Tuning a minibinder against a DUF1934 protein

The target is a DUF1934 domain-containing protein from Bacillaceae.

Target sequence: MRKHVEGEKIPINISFRSEIHHEGEKEVISFQTEGHYYIKGNQMFIVFTEEQPSVGTVNVIYKLSDQEAWVSRAGAIKMRQTYRLGEQTAGIYENELGTFQLTIETNKMTLMKDDINKRGSFQMEYELTVHGQSAGTYFITLHYEEVSSI

Starting binder sequence: MKRYEPILELALENSSEDNDVYIDLSYFDGGEDVIVEIISRKDDRTVALFRVTEENEEEAVEAIKEVIEEFEEEEKQ

Here is the predicted structure of the unmutated complex.
């Protein structure tokens, strides 16, 4: 199978799932959307939008490598966060209520690319703290599949 | 006029080794959108990422300037 050229934008279908465990409760957020990815150096960029009822459009960028992810959300909410496997990192989340300091401890991170079947996944597990108080454990799964060109 | 000229100007303004950041641009769909990455010169780590479109360009330019200012203030301490 031929790999894609540096910087080539590849259209994909995305299935996203976030499972949140906090105070004995479980919440699941999931959606499917369309987006693109491209490779630049050893980094994979995944670009898509989230459409949330009553909140609006959020532009999302994931910059991924084997042990690090950088996530940007911009629009109805604003978030900038680095995730590093085995490290505690800081971030910022902003909404209509204000700006919140985040602390994240990332315990698991896996990026799997299957170029032969033109799909892949990114998974991470992290603990989130907001202003020094636990906001739960997050299990993130992003699956992508290249748009078929029969 | 070139599309996203204000974005290019920001990248040029931050192109000196004396700047705290540099800006990397990745154009989408033949220049329809541009991904703007703001990168720390000290350690080459990402400070921020923006997807800039014709619709949000003015807001994005202001947000980019703000992020750069905030990062520059942090580097002074």
């Amino acid at each position: 199978m031929r790999k894609h050229v540096e910087g080539e934008k590849i259209p994909i279908n995305i299935s996203f799932r976030s499972e949140i465990h906090h105070e004995g409760e479980k919440e699941v957020i999931s959606f499917q959307t369309e987006g693109h990815y491209y490779i630049k150096g050893n980094q994979m960029f995944i670009v898509f939008t989230e459409e949330q009822p009553s909140v609006g459009t959020v532009n999302v960028i994931y910059k991924l490598s084997d042990q690090e992810a950088w996530v940007s959300r911009a629009g109805a909410i604003k978030m900038r966060q680095t995730y590093r496997l085995g490290e505690q990192t800081a971030g910022i989340y902003e909404n209509e209520l204000g700006t919140f300091q985040l602390t994240i401890e990332t315990n698991k991170m896996t990026l799997m690319k299957d170029d032969i079947n033109k799909r892949g996944s990114f998974q991470m597990e992290y603990e989130l703290t907001v202003h020094g108080q636990s906001a739960g454990t997050y299990f993130i799964t992003l699956h992508y599949e290249e748009v078929s060109s029969i | 006029m070139k599309r996203y000229e204000p974005i290019l100007e920001l990248a040029l303004e931050n192109s000196s080794e004396d700047n705290d950041v540099y800006i990397d641009l990745s154009y989408f769909d033949g220049g329809e959108d541009v991904i703007v990455e703001i990168i720390s010169r000290k350690d080459d780590r990402t400070v921020a990422l923006f997807r800039v479109t014709e619709e949000n360009e003015e807001e994005a330019v202001e947000a980019i300037k703000e992020v750069i200012e905030e990062f520059e203030e942090e580097e002074k301490q």

All structures and binding outcomes here are computational estimates, and none has been measured.

What happens when the starting binder, our first reference, takes the swaps E37A and E70R? The mutant is far less likely to bind, by the model, and cannot be placed reliably on the target. Alanine removes the second strand's salt bridge to target K63, while the second helix gains a positive charge near target R80. Either could hurt against this basic surface.

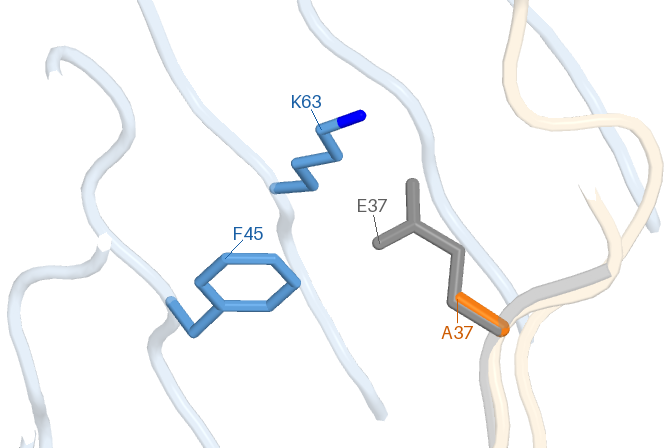
E37A overlaid on the reference pose, with the old side chain gray, the new one orange, and target F45 and K63 blue. Throughout, dashed lines are the polar contacts of just the one model drawn; a bond that most other predictions lack is treated as absent in the text.

How do two loop swaps, D29N and T46Q, fare? They are computed to be strongly favorable, and this mutant becomes the reference. Binder N29 still rests against target K9 and adds a backbone hydrogen bond with target G7. Binder Q46 stays against target W70 but gives up threonine's hydrogen bonds. The binder also shifts, letting its D33 hydrogen-bond to target Y38, so the gain may reflect the overall fit.

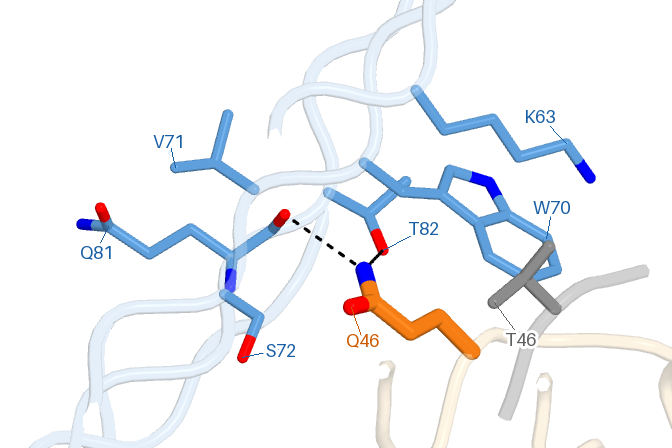
T46Q beside target K63, W70, V71, S72, Q81 and T82.

What about F28L in the first strand with E37Q in the second? By the model, binding becomes far less likely, with no dependable arrangement. In the reference, binder F28 lies against target G7, Y38 and K40, and binder E37 pairs with target K63. Leucine probably covers less surface than the ring, and neutral glutamine cannot form a salt bridge.

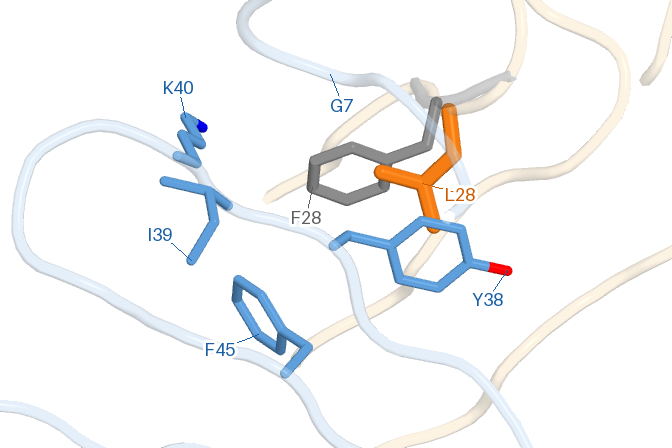
F28L on the reference pose, with target G7, Y38, I39, K40 and F45.

Where do D33W and E74R lead? The pair is computed to be highly unfavorable, leaving the binder's placement uncertain. Binder E74, on the second helix, has no lasting target contact, whereas D33, on the second strand, bonds with target K9 and Y38. Trading that small acid for a bulky ring is the likelier cause.

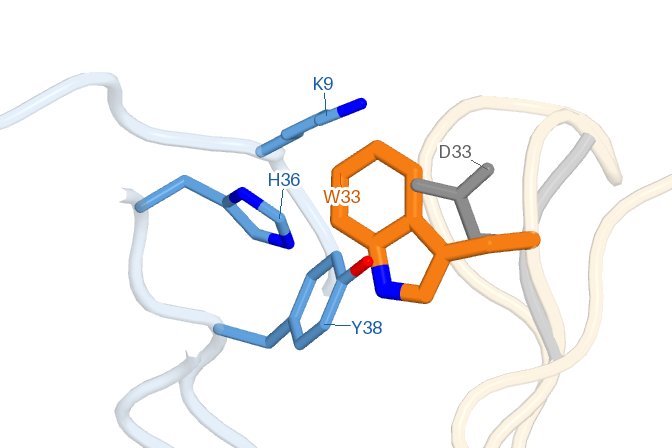
D33W on the reference pose, with target K9, H36 and Y38.

What if L49N accompanies E74L? This mutant is much less likely to bind, by the model, and yields no trustworthy complex. Binder L49, on the third strand, nestles against target I61, K63 and W70. Polar asparagine presumably suits that largely greasy patch poorly, though the helix swap may contribute.

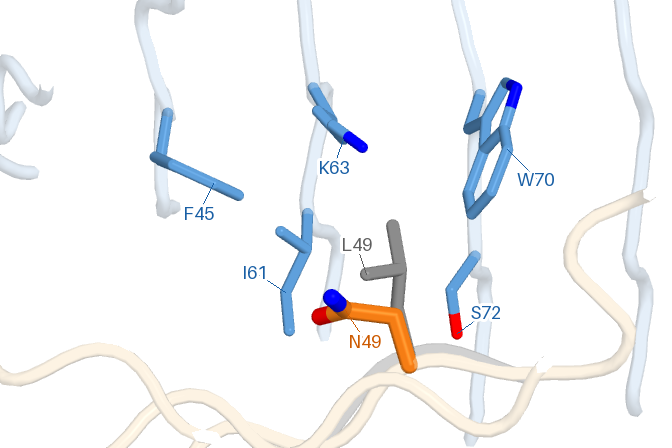
L49N on the reference pose, with target F45, I61, K63, W70 and S72.

How does the binder respond to E9A in its first helix and A48G in its third strand? It is more likely to bind, by the model, and both swaps enter the reference. Before and after, binder position 9 has no stable contact and position 48 only grazes target R80. A close approach between binder R45 and target R84, both positive, disappears, but the swapped residues' own contacts do not explain the gain.

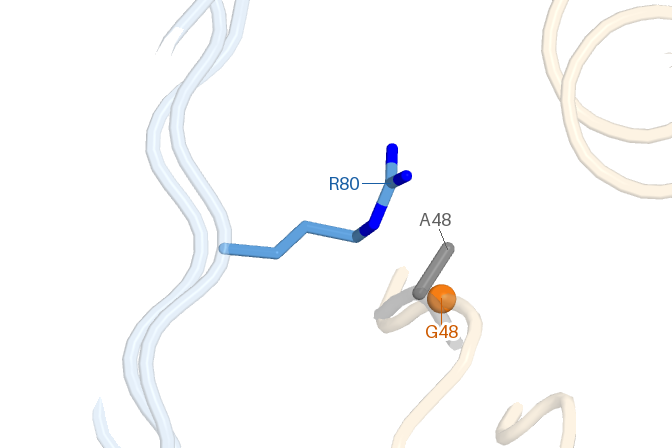
A48G beside target R80.

What comes of D33S with F50W? The combination is computed to be very unfavorable, and no clear docking emerges. Serine cannot keep binder D33's salt bridge to target K9. Binder F50, on the third strand, only brushes target I61, so a larger ring there might instead disturb the binder's own packing.

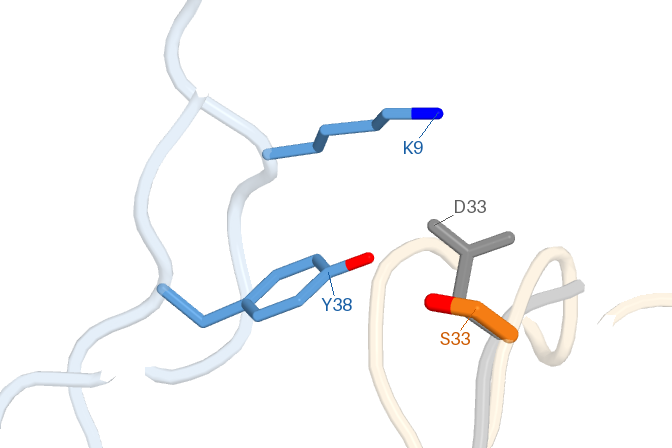
D33S on the reference pose, with target K9 and Y38.

And I39E in the second strand with E70D in the second helix? The mutant is about as likely to bind as the reference, by the model, and is not kept. Binder position 39 leans on target W70 with either side chain. The shorter binder D70 avoids the like charge of target E94, and binder D24 gains a salt bridge to target K40, without a clear net benefit.

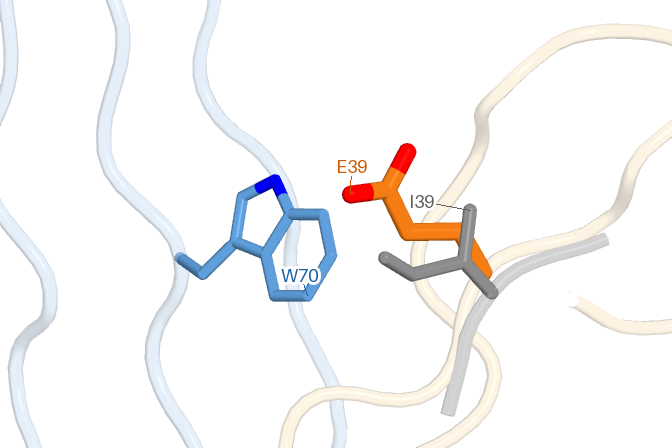
I39E beside target W70.

What if E70D comes with Q46N instead? This pairing is computed to be unfavorable. In the current reference, binder Q46 reaches target T82 and the backbone of target Q81; the shorter asparagine hydrogen-bonds to target K63 and W70 instead. Binder F28 also loses its packing against target K40 and F45. Since the previous mutant tolerates E70D, suspicion falls on Q46N, though neither is tested alone.

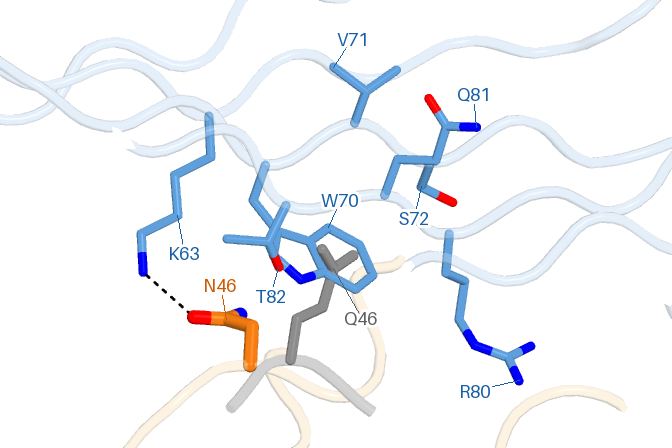
Q46N among target K63, W70, S72, R80, Q81 and T82.

What do the strand swaps S26T and R51A do? They are computed to be favorable and are carried into the reference. Binder T26 keeps the hydrogen bond to target K40 and also touches target E6. Binder A51 gives up arginine's hydrogen bonds to target H36 and Y38, but removes a positive charge near target K9 and fits against target V47 and I61. The binder moves, pairing its Y27 backbone with that of target E6. Reduced repulsion and closer loop contact may both help.

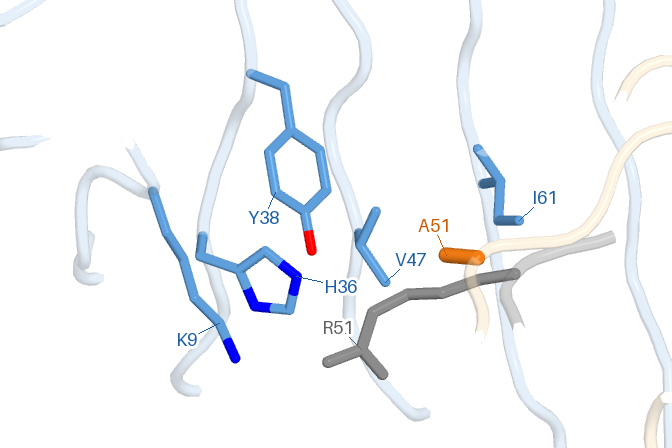
R51A among target K9, H36, Y38, V47 and I61.

How does D33I fare alongside G48A? By the model, this mutant is far less likely to bind. Binder I33 meets target Y38 and V47 but loses aspartate's bonds to target K9 and Y38, and the shifted binder drops its backbone bond with target E6. Binder position 48 remains at the margin of the interface. Nonpolar contact seems a poor substitute for D33's polar bonds.

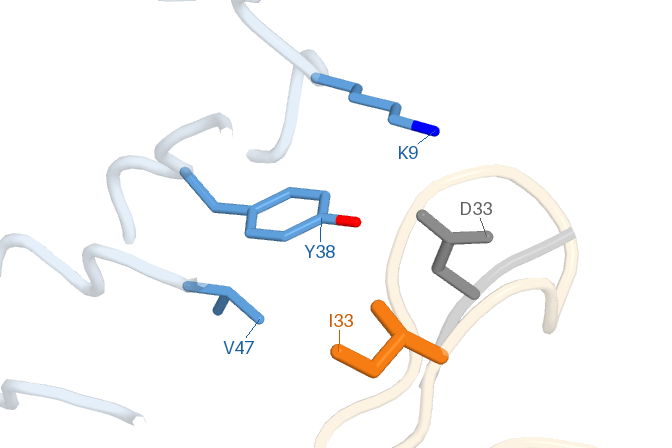
D33I beside target K9, Y38 and V47.

What follows from G31S, in a loop, together with L49G? The result is computed to be strongly unfavorable. Binder S31 gains hydrogen bonds to target G7 and contact with target K9 and Y38. However, binder G49 offers only a backbone bond to target S72, abandoning target F45, I61, K63 and W70 as the binder repositions. The lost packing probably outweighs the new loop contacts.

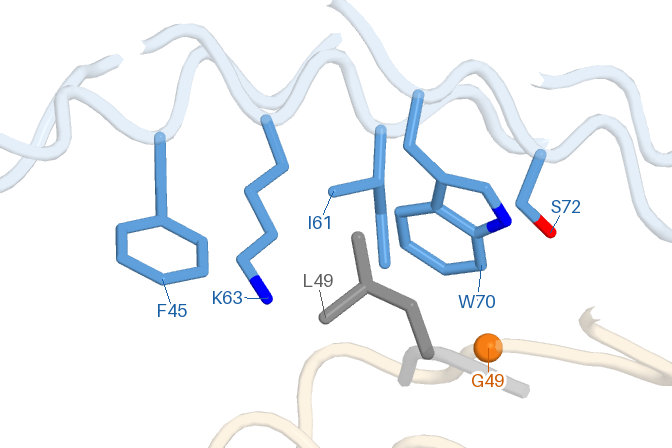
L49G among target F45, I61, K63, W70 and S72.

What about I35L and L49H, on neighboring strands? Binding is much less likely, by the model, and the complex is poorly defined. Binder I35 sits against target Y38 and F45, next to the patch that binder L49 covers. Leucine branches differently from isoleucine and histidine adds polarity, so either could spoil this hydrophobic center.

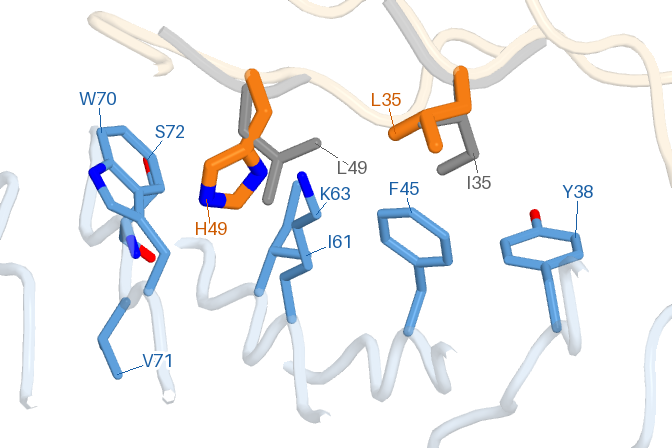
I35L and L49H on the reference pose, with target Y38, F45, I61, K63 and W70.

Where does Y27M with D33Q take the design? It is computed to be highly unfavorable. On the first strand, binder M27 loses tyrosine's contact with target K3 and the backbone bond with target E6. Binder Q33 still touches target Y38, but without the hydrogen bond or the salt bridge to target K9. The binder shifts, plausibly because its hold on the target's N-terminal loop loosens in both places.

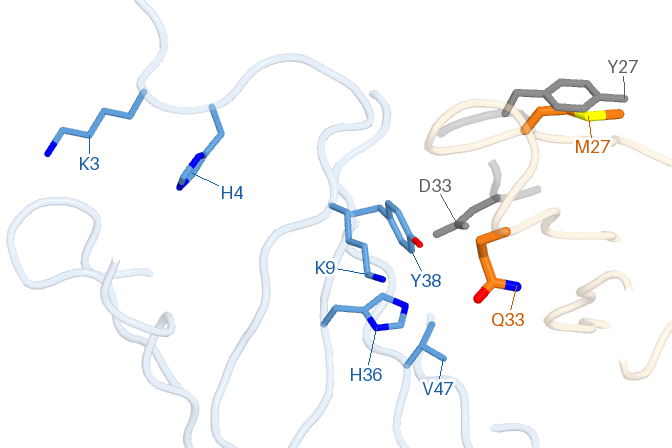
Y27M and D33Q with target K3, H4, K9, H36, Y38 and V47.

What is the effect of E37P and E66H? The mutant is far less likely to bind, by the model, and has no convincing bound position. The swaps remove the acids that pair with target K40 and K63 (binder E37) and target K78 (binder E66, on the second helix). Proline may also disrupt the strand, since it lacks a backbone hydrogen-bond donor.

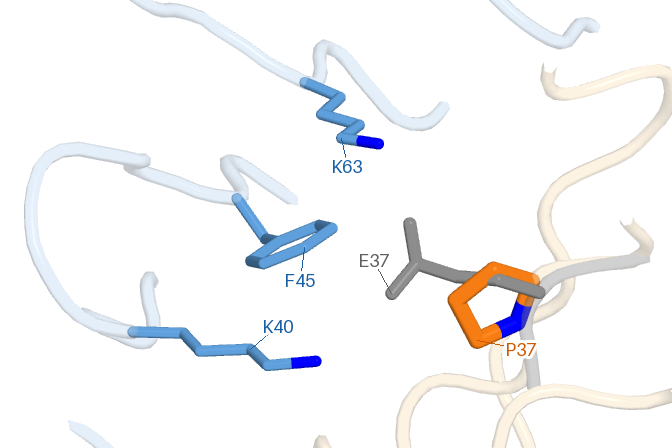
E37P on the reference pose, with target K40, F45 and K63.

How do the larger side chains of N29Y and A51V fare? Together they are computed to be very unfavorable. Binder Y29 keeps the backbone bond with target G7 but leaves target K9, while binder V51 keeps target V47 and exchanges target I61 for Y38. These modest changes do not readily explain so large a drop.

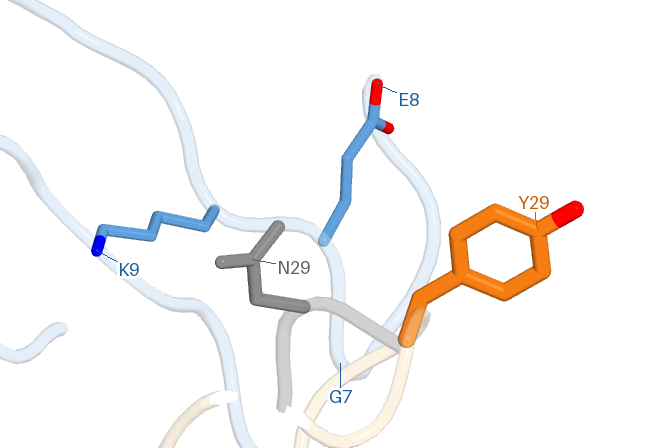
N29Y beside target G7, E8 and K9.

What happens with Y27Q and L49M? By the model, the mutant is less likely to bind. Binder M49 retains leucine's partners and adds a backbone bond to target S72. Binder Q27, however, lets go of target K3 and E6, and binder D24 and T26 lose their bonds to target K40 as the pose changes. The first strand therefore looks like the source of the loss.

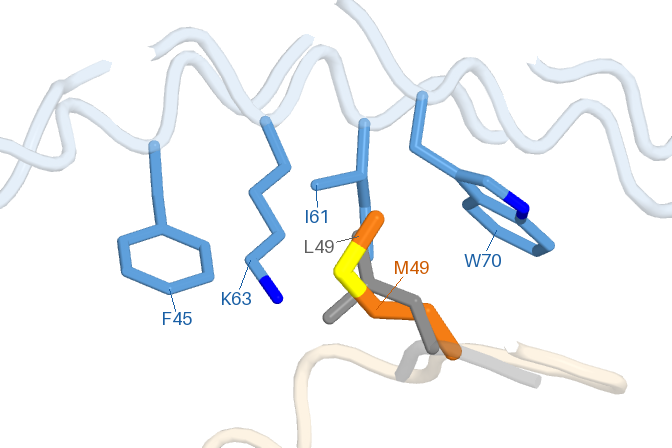
L49M among target F45, I61, K63 and W70.

And G30A with I35T? These swaps are computed to be strongly unfavorable, with no reliable placement. Threonine puts a hydroxyl where binder I35 meets the rings of target Y38 and F45. Binder G30 only skims target V5, but its loop may need glycine's flexibility, so either swap could be responsible.

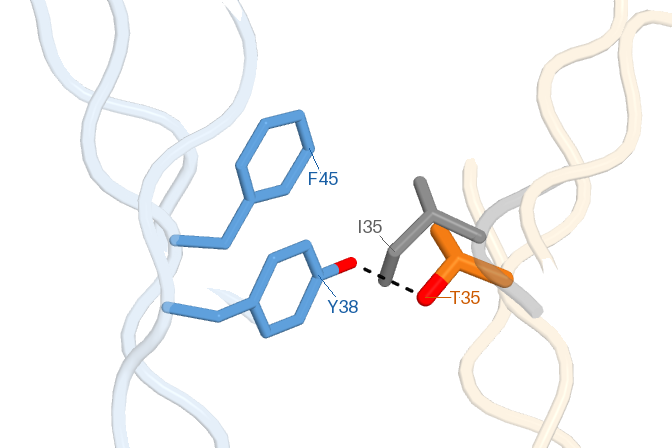
I35T on the reference pose, with target Y38 and F45.

The best design overall carries E9A, S26T, D29N, T46Q, A48G and R51A, and by the model it is far more likely to bind than the starting binder.

Final binder sequence: MKRYEPILALALENSSEDNDVYIDLTYFNGGEDVIVEIISRKDDRQVGLFAVTEENEEEAVEAIKEVIEEFEEEEKQ

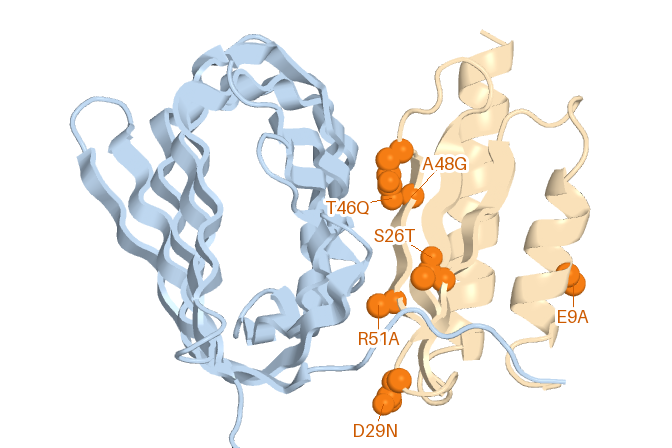
The final complex, with the target pale blue, the binder pale orange and side chains that differ from the start as orange spheres.

What does this target want from a binder? Because the swaps come in pairs, preferences at single positions are inferences. The predictions favor a hydrophobic center, with binder I35, L49 and a small A51 covering target Y38, F45, V47, I61 and W70. Around it they favor acids facing lysines: binder D33 with target K9, binder E37 with target K40 and K63, and perhaps binder D24 and E66 with target K40 and K78, respectively. Binder T26, aromatic Y27 and F28, and N29 hold the target's N-terminal loop through packing and backbone hydrogen bonds, while a long polar Q46 lies against target W70.

The predictions argue against polar residues at binder positions 35 and 49, glycine at 49, removing the acid at 33 or 37, losing the rings at 27 and 28, and adding bulk at 29 and 51 together.